Client: My target is a transcriptional regulator from Pseudomonadota, possibly just one domain of it: MKQTAIKLNEMKLVGITCRTNNNLEMDPSTAQIGATLQAYFGENLPATLVNRKNPGTTYCVYTDYESDVTGDYTYFVGEEITSLDTIPNGLVALTIPAQHYTKFTTKAGSMPMICISAWQKIWAMSPREVGGERNYVADFEIYDNRALDPQNTILDIYIGLKK

My starting minibinder has 70 residues: KFTEEEIKDIRNKQKKAFEDLIKDLAKEEGMTPDELKEKLEKGEELSKETQLILELFFVFQFFYIDSIIN

Computed backbone of the complex, before any changes:
């Protein structure tokens, strides 16, 4: 994966969440992420969004960590918006503060394994390999036009760093 | 803003991706691709890993992609 150091300004997002952990996600009977994604897209919640900064560009965010990757966290799916003035019923706002990241860009690969394997590689990295100490404020992957071909998908994954 | 031709091309790529994923998963499950498809259609149990992979594939192909091309 290509790595790039980047700082992003504050981001305002609207979408839906669930509370989960990696142990729950390893069993289809308890996994929450797939069900959250199915609710978001299957109920056509993106169509309810207003003030969309980049319509269709989807953020999958890991945030509100109890501790680190071993504890509970909040999973969020939604889009970046330009204003929080209008939040559709049943959706919630997420504000990610301005922070430093390592941006990982995957090689082209097949969904869903390109996403799963990229995160597994990142989880196994030392702070030196990541490019800094992780802050566990917000980490996310982005789906855009490069995800249209399920066998030729490129993802950006952002890992929040202490600074 | 996708044309009808572009949507048809996306659907063809989804079909190919599904068939190739089934081949890989069937090998891991120790069965033929047709046996795996039959189990999937009947809602029969597969390994936890195979079920998670297929669920995520279907979410992205039948829900996410549909949300951006329509």
């Amino acid at each position: 994966m290509k790595q790039t150091a980047i700082k992003l300004n504050e981001m305002k997002l609207v979408g839906i969440t669930c509370r989960t952990n990696n142990n729950l996600e390893m069993d289809p009977s308890t996994a929450q992420i797939g069900a959250t994604l199915q609710a978001y897209f299957g109920e056509n919640l993106p169509a309810t969004l207003v003030n969309r900064k980049n319509p269709g560009t989807t953020y999958c965010v890991y945030t509100d960590y109890e501790s680190d990757v071993t504890g509970d966290y909040t999973y969020f799916v939604g889009e970046e918006i330009t204003s929080l003035d209008t939040i559709p019923n049943g959706l919630v706002a997420l504000t990610i503060p301005a922070q430093h990241y390592t941006k990982f860009t995957t090689k082209a690969g097949s969904m869903p394994m390109i996403c799963i394997s990229a995160w597994q590689k990142i989880w196994a990295m030392s702070p030196r390999e990541v490019g800094g100490e992780r802050n566990y404020v917000a980490d996310f992957e982005i789906y855009d036009n490069r995800a249209l071909d399920p066998q030729n998908t490129i993802l950006d994954i952002y890992i929040g760093l202490k600074k | 803003k996708f044309t009808e031709e572009e949507i048809k091309d996306i659907r063809n790529k989804q079909k190919k991706a599904f068939e190739d994923l089934i081949k890989d998963l069937a090998k891991e499950e120790g069965m033929t691709p047709d046996e795996l498809k039959e189990k999937l259609e009947k809602g029969e149990e597969l390994s936890k890993e195979t079920q998670l992979i297929l669920e995520l594939f279907f979410v992205f192909q039948f829900f996410y992609i549909d949300s951006i091309i329509n």

Where does it sit?

Consultant: Its helix 3 lies across the target's L37, F41, M111, P112 and Y143 and reaches the loop at D27 and P28. Its helix 1 meets the target loop from L148 to Q151. Every structure and effect here is predicted, with no binding measurements behind it.

Client: Binder K13 forms a salt bridge with target D149, and binder S67 grazes target F41. After K13Y with S67V, does binding go down?

Consultant: Yes, predicted binding falls sharply, and no reliable pose emerges. The pair removes a positive charge and puts a β-branched residue in a helix, but I cannot separate those effects.

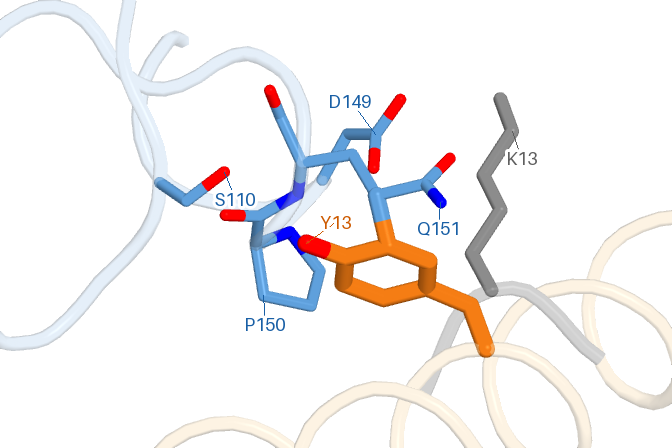
K13Y near target S110, D149, P150 and Q151, with the old side chain gray, the new one orange and target residues blue. Dashes in these pictures mark polar contacts in a single prediction; the text goes by what most predictions agree on, which may be fewer bonds.

Client: Is K13T alone, at that salt bridge, worse than the running best?

Consultant: Yes, it is predicted to be worse. Threonine touches target D149 and P150 but cannot pair charges. Being short and β-branched, it may also suit the helix poorly.

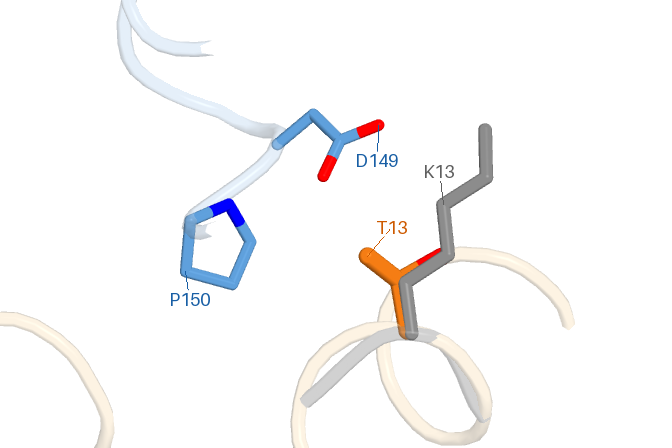
K13T beside target D149 and P150.

Client: Binder F60 rests against target L37, M111 and Y143. Does F60L, with S67M at the edge of target F41, disrupt association?

Consultant: Yes, severely in the prediction, leaving no dependable pose. Leucine may underfill the ring's hydrophobic site, though the longer methionine could also be responsible.

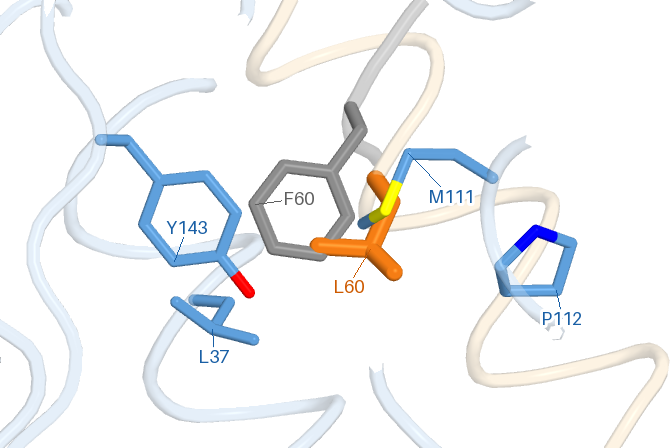
F60L among target L37, M111, P112 and Y143.

Client: Back at the lysine paired with target D149, does K13L lower binding?

Consultant: No, predicted binding stays about level. Leucine still lies against D149, while binder I68 shifts from target L148 to G56. Apparently a fairly long, helix-friendly side chain can do without the salt bridge. The starting design remains the running best.

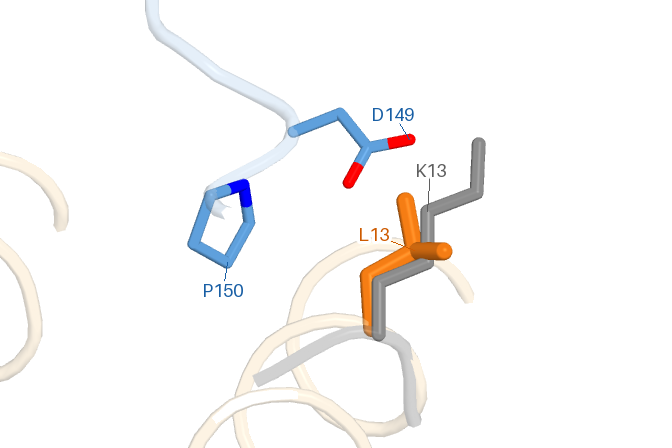
K13L next to target D149 and P150.

Client: Is K13E, reversing the charge facing target D149, a worse binder?

Consultant: Yes, far worse by prediction, with no trustworthy pose. Since neutral leucine is tolerated, repulsion between the two carboxylates is the likely cause.

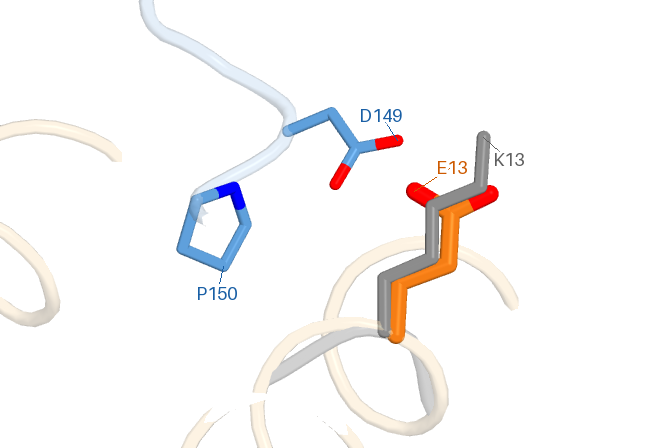
K13E laid onto the earlier design's pose, near target D149 and P150.

Client: Does F60A, removing the ring from target L37, M111 and Y143, disrupt association?

Consultant: Yes, computed association suffers badly, and the binder finds no convincing placement. This mutation stands alone, and it suggests that a methyl group leaves too much of that hydrophobic site empty.

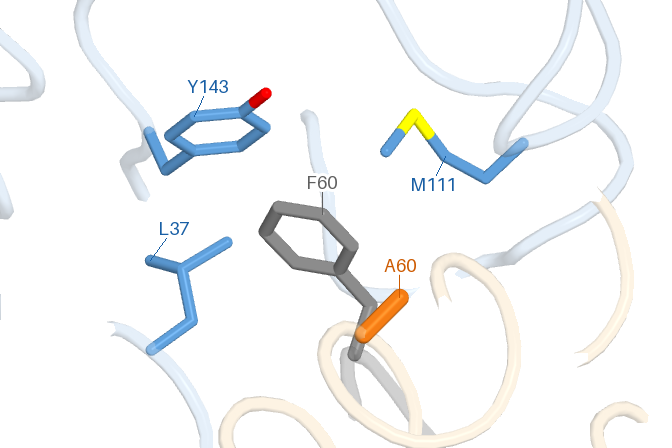
F60A laid onto the earlier design's pose, with target L37, M111 and Y143.

Client: Binder K16 and D20 both hydrogen-bond to target Q151. After K16R with D20S, does binding drop?

Consultant: No, it is predicted to rise, making this mutant the running best. S20 keeps the hydrogen bond, R16 only brushes Q151, and binder K13 loses its salt bridge. Those contacts don't explain the gain. Removing an acid near target D149 might help, but neither mutation is isolated.

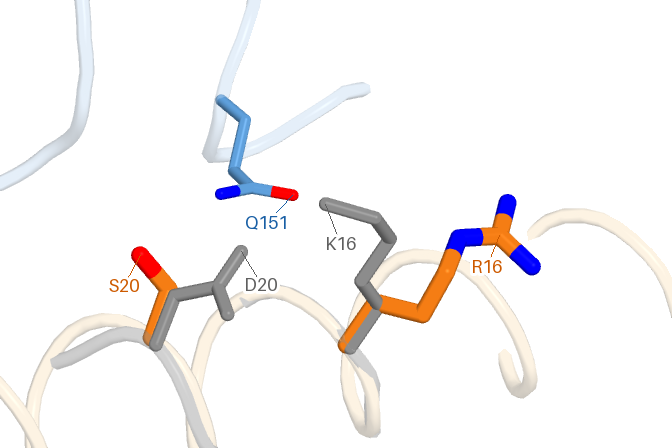
K16R and D20S around target Q151.

Client: Binder I10 just reaches target L148, and binder L52 sits against target M26 and P28. Is I10V with L52D worse than the new running best?

Consultant: Yes, it is computed to be far worse, without a reliable pose. I suspect the aspartate, which puts a charge on a nonpolar contact near target E25 and D27, though I10V may contribute.

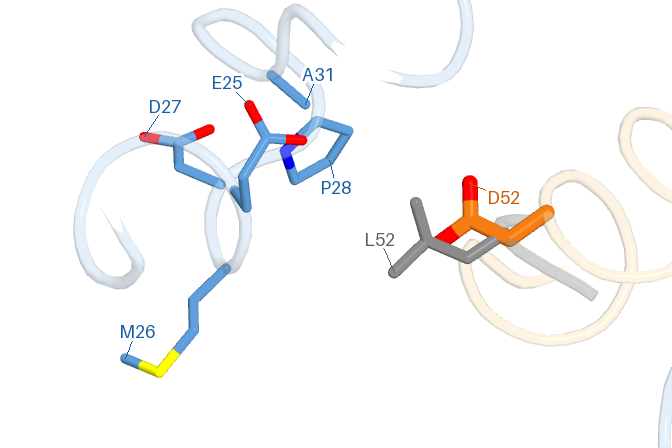
L52D near target E25, M26, D27, P28 and A31.

Client: Binder F63 covers target Q38, F41 and G42. Does F63G disrupt association?

Consultant: No, modelled association improves, and the mutation carries forward. Glycine hardly meets F41, but binder S67 now settles against it. Binder Y64 gains contact with target T58 and a hydrogen bond to the backbone of target D144. The bulky ring may have kept this end of the helix from seating closely.

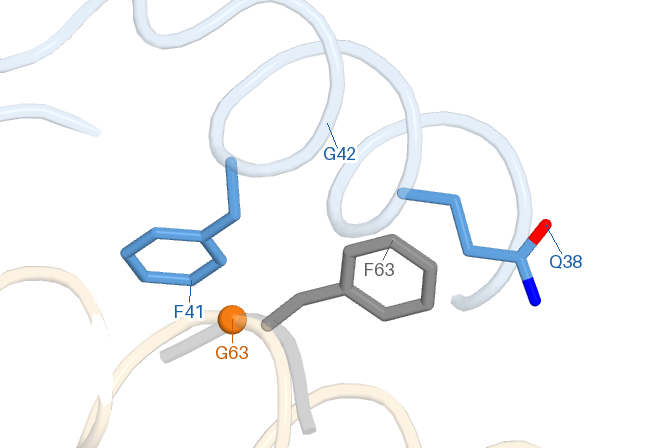
F63G facing target Q38, F41 and G42.

Client: Binder K13 lies against target D149, and L52 against target M26 and P28. After K13D with L52M, does binding fall?

Consultant: Yes, steeply in the prediction, and no credible pose remains. As with K13E, an acid facing D149 probably repels it. The part played by L52M is unknown.

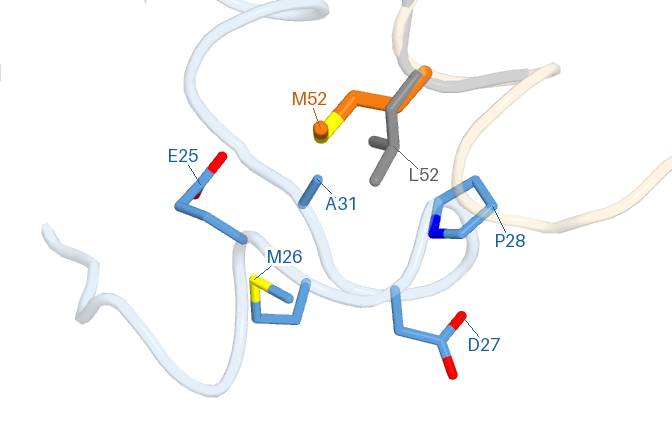
L52M laid onto the earlier design's pose, near target E25, M26, D27, P28 and A31.

Client: Is K13M with F60L worse, changing the contacts with target D149 and with target L37, M111 and Y143?

Consultant: Yes, it is expected to bind less well. Both new residues keep those neighbors, and contacts appear elsewhere, including binder L21 with target P112. Leucine may fill the site less fully than phenylalanine, consistent with the earlier changes at 60, but K13M could share the cost.

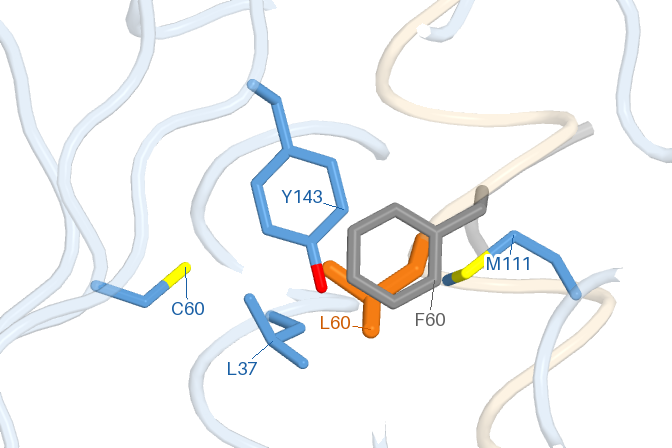
F60L among target L37, C60, M111 and Y143.

Client: Binder Q51 leans on target P28. Does Q51A disrupt association?

Consultant: No, predicted association is essentially unaffected, and the running best stands. Alanine still reaches P28, so the glutamine's amide seems to add little.

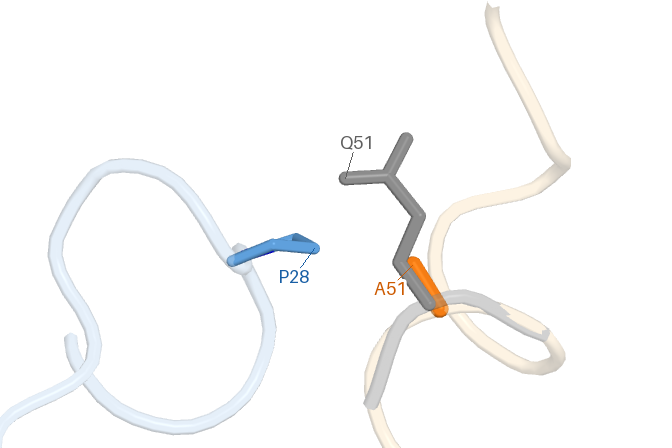
Q51A beside target P28.

Client: Binder V59 touches target L37 and Q38, and binder I68 touches target G56 and L148. After V59A with I68L, does binding decline?

Consultant: No, it stays about level in the model, so neither is kept. A59 retains only L37, and L68 only G56. The lost contacts seem dispensable, unless the mutations offset each other.

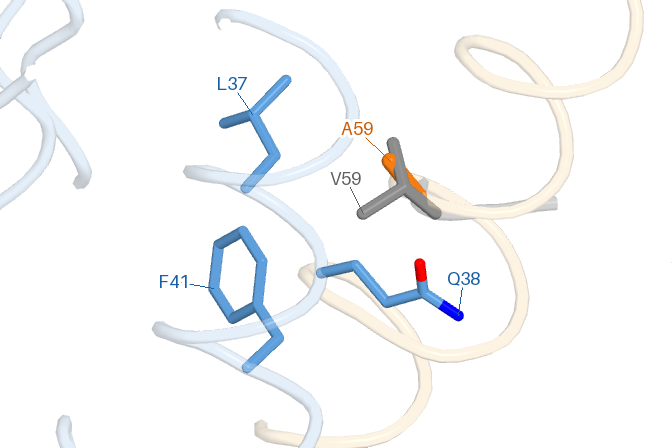
V59A near target L37, Q38 and F41.

Client: Binder A17 nestles against target P150 and Q151. Is A17G worse than the running best?

Consultant: No, they are predicted to be comparable, and alanine stays. Glycine only skims both residues, while binder L21 gains contact with target P112, perhaps making up for the missing methyl.

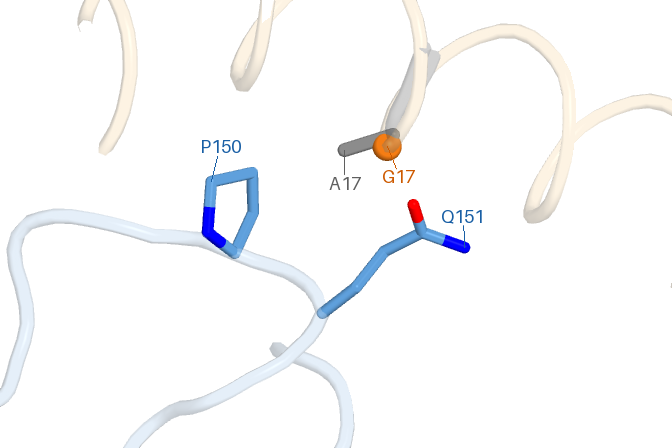
A17G next to target P150 and Q151.

Client: Binder E55 lies against target G34, and binder L56 against target P112 and I116. Does E55D with L56P disrupt association?

Consultant: Yes, association is predicted to weaken. D55 has no lasting target contact, and P56 keeps P112 but loses I116. Binder K48 and V59 also shift their contacts. Proline may distort helix 3, although the shortened acid could matter too.

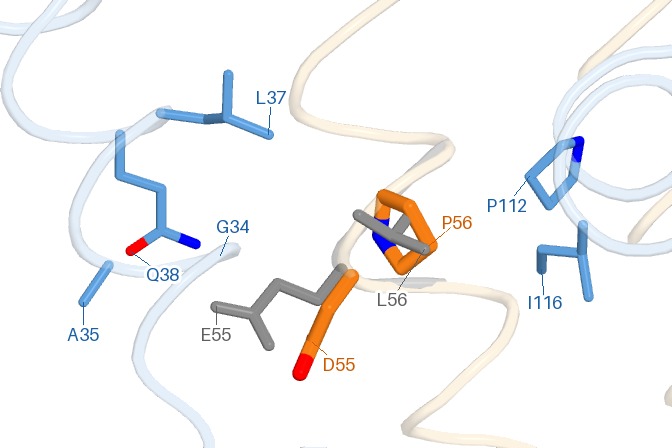
E55D and L56P with target G34, A35, L37, Q38, P112 and I116.

Client: Binder I53 contacts target P112 and M113. After I53V, does binding go down?

Consultant: No, computed binding holds about level, and the running best is unchanged. Valine keeps P112 and gives up M113, which suggests the latter contact contributes little.

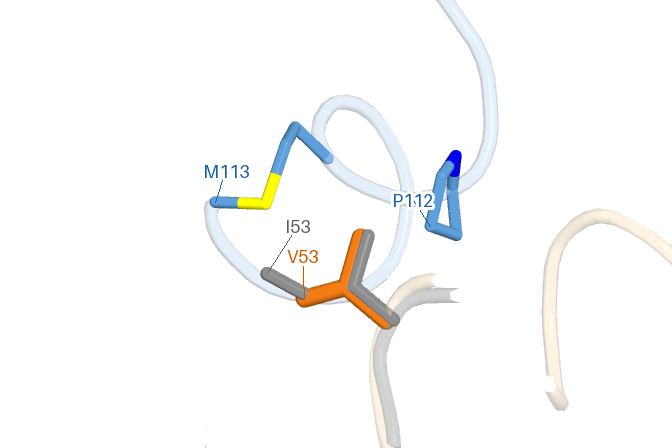
I53V beside target P112 and M113.

Client: Binder Y64 touches target F41, T58 and Y143 and hydrogen-bonds to the backbone of target Y143 and D144. Is Y64F worse, combined with A17G at target P150 and Q151?

Consultant: No, the prediction makes them comparable, and neither is adopted. F64 loses the hydrogen bonds but keeps the ring contacts and adds target D144 and A147. G17 again only skims its neighbors. Since A17G alone is about neutral, the ring probably matters more than the hydroxyl.

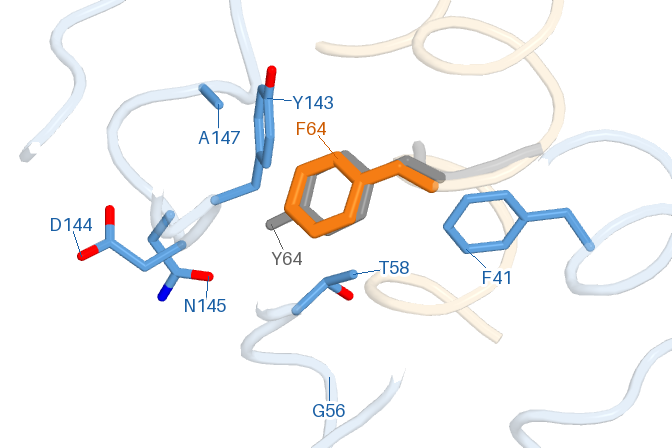
Y64F among target F41, G56, T58, Y143, D144, N145 and A147.

Client: Binder Q61 rests on target P150. Does Q61A, with Y64W at the tyrosine's site between target F41, T58 and Y143, disrupt association?

Consultant: No, association is predicted to strengthen, and this becomes the running best. A61 still touches P150. W64 spans target F41, T58, Y143, D144, A147 and L148, hydrogen-bonding to T58 and the backbone of target G56. Binder F60 also reaches target C60. The larger ring plausibly fills the site better, and alanine may give it room, but the credit belongs to the pair.

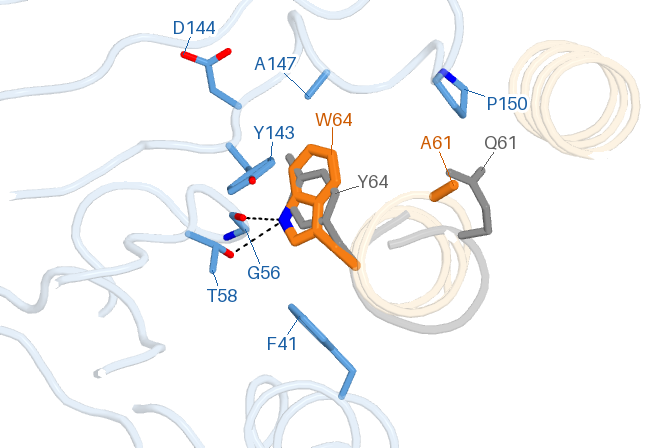
Q61A and Y64W with target F41, G56, T58, Y143, D144, A147 and P150.

Client: Binder L52 meets target M26 and P28, and binder F60 now meets target L37, C60, M111 and Y143. After L52M with F60P, does binding drop?

Consultant: Yes, predicted binding drops greatly. M52 keeps both neighbors, whereas P60 loses L37 and C60. Proline probably both underfills the site and strains the helix, though L52M is never seen alone.

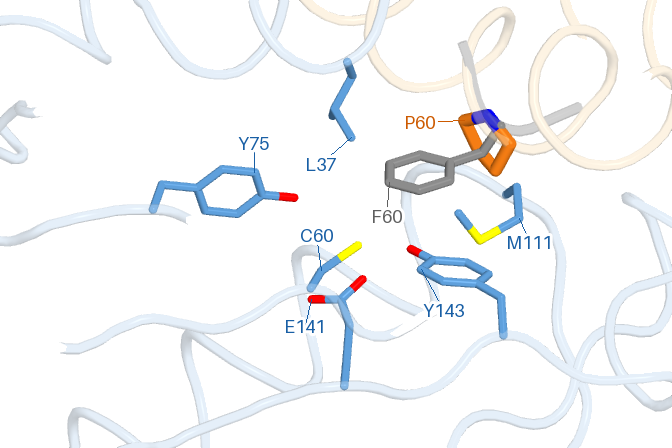
F60P near target L37, C60, Y75, M111, E141 and Y143.

Client: Which design is best overall?

Consultant: The one carrying K16R, D20S, Q61A, F63G and Y64W. It is predicted to bind far better than the start, with a confidently modelled interface. Its sequence is: KFTEEEIKDIRNKQKRAFESLIKDLAKEEGMTPDELKEKLEKGEELSKETQLILELFFVFAFGWIDSIIN

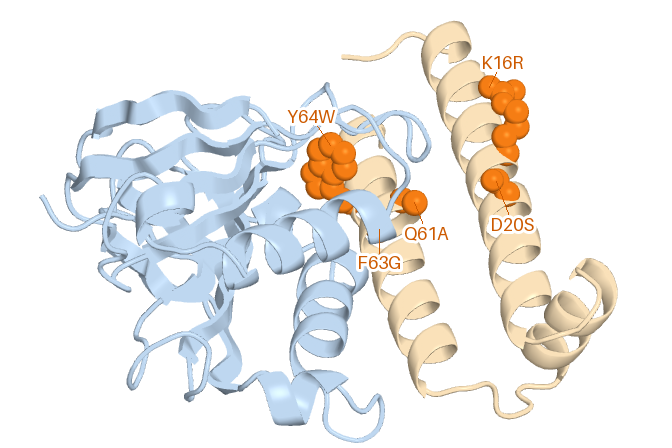
The final complex, with the target pale blue, the binder pale orange and side chains that differ from the start as orange spheres.

Client: What does this target want from a binder?

Consultant: The predictions favor two aromatic anchors on helix 3. Phenylalanine at binder 60 fills the site formed by target L37, C60, M111 and Y143, and every mutant replacing it fares worse. At binder 64, tryptophan paired with alanine at 61 does best, lying between target F41, T58 and Y143. Between the anchors, position 63 does better as glycine than as phenylalanine.

They also favor keeping the leucines at binder 52 and 56, against target M26, P28 and P112, though that evidence comes from paired mutations. On helix 1, position 13 suits lysine or leucine opposite target D149, and arginine at 16 with serine at 20 suits the region around target Q151. Binder 17, 51 and 53 tolerate trimming, as does 59 alongside I68L.

What the predictions argue against is an acid or threonine at binder 13, a small residue at 60, and probably an acid at 52 or proline within helix 3.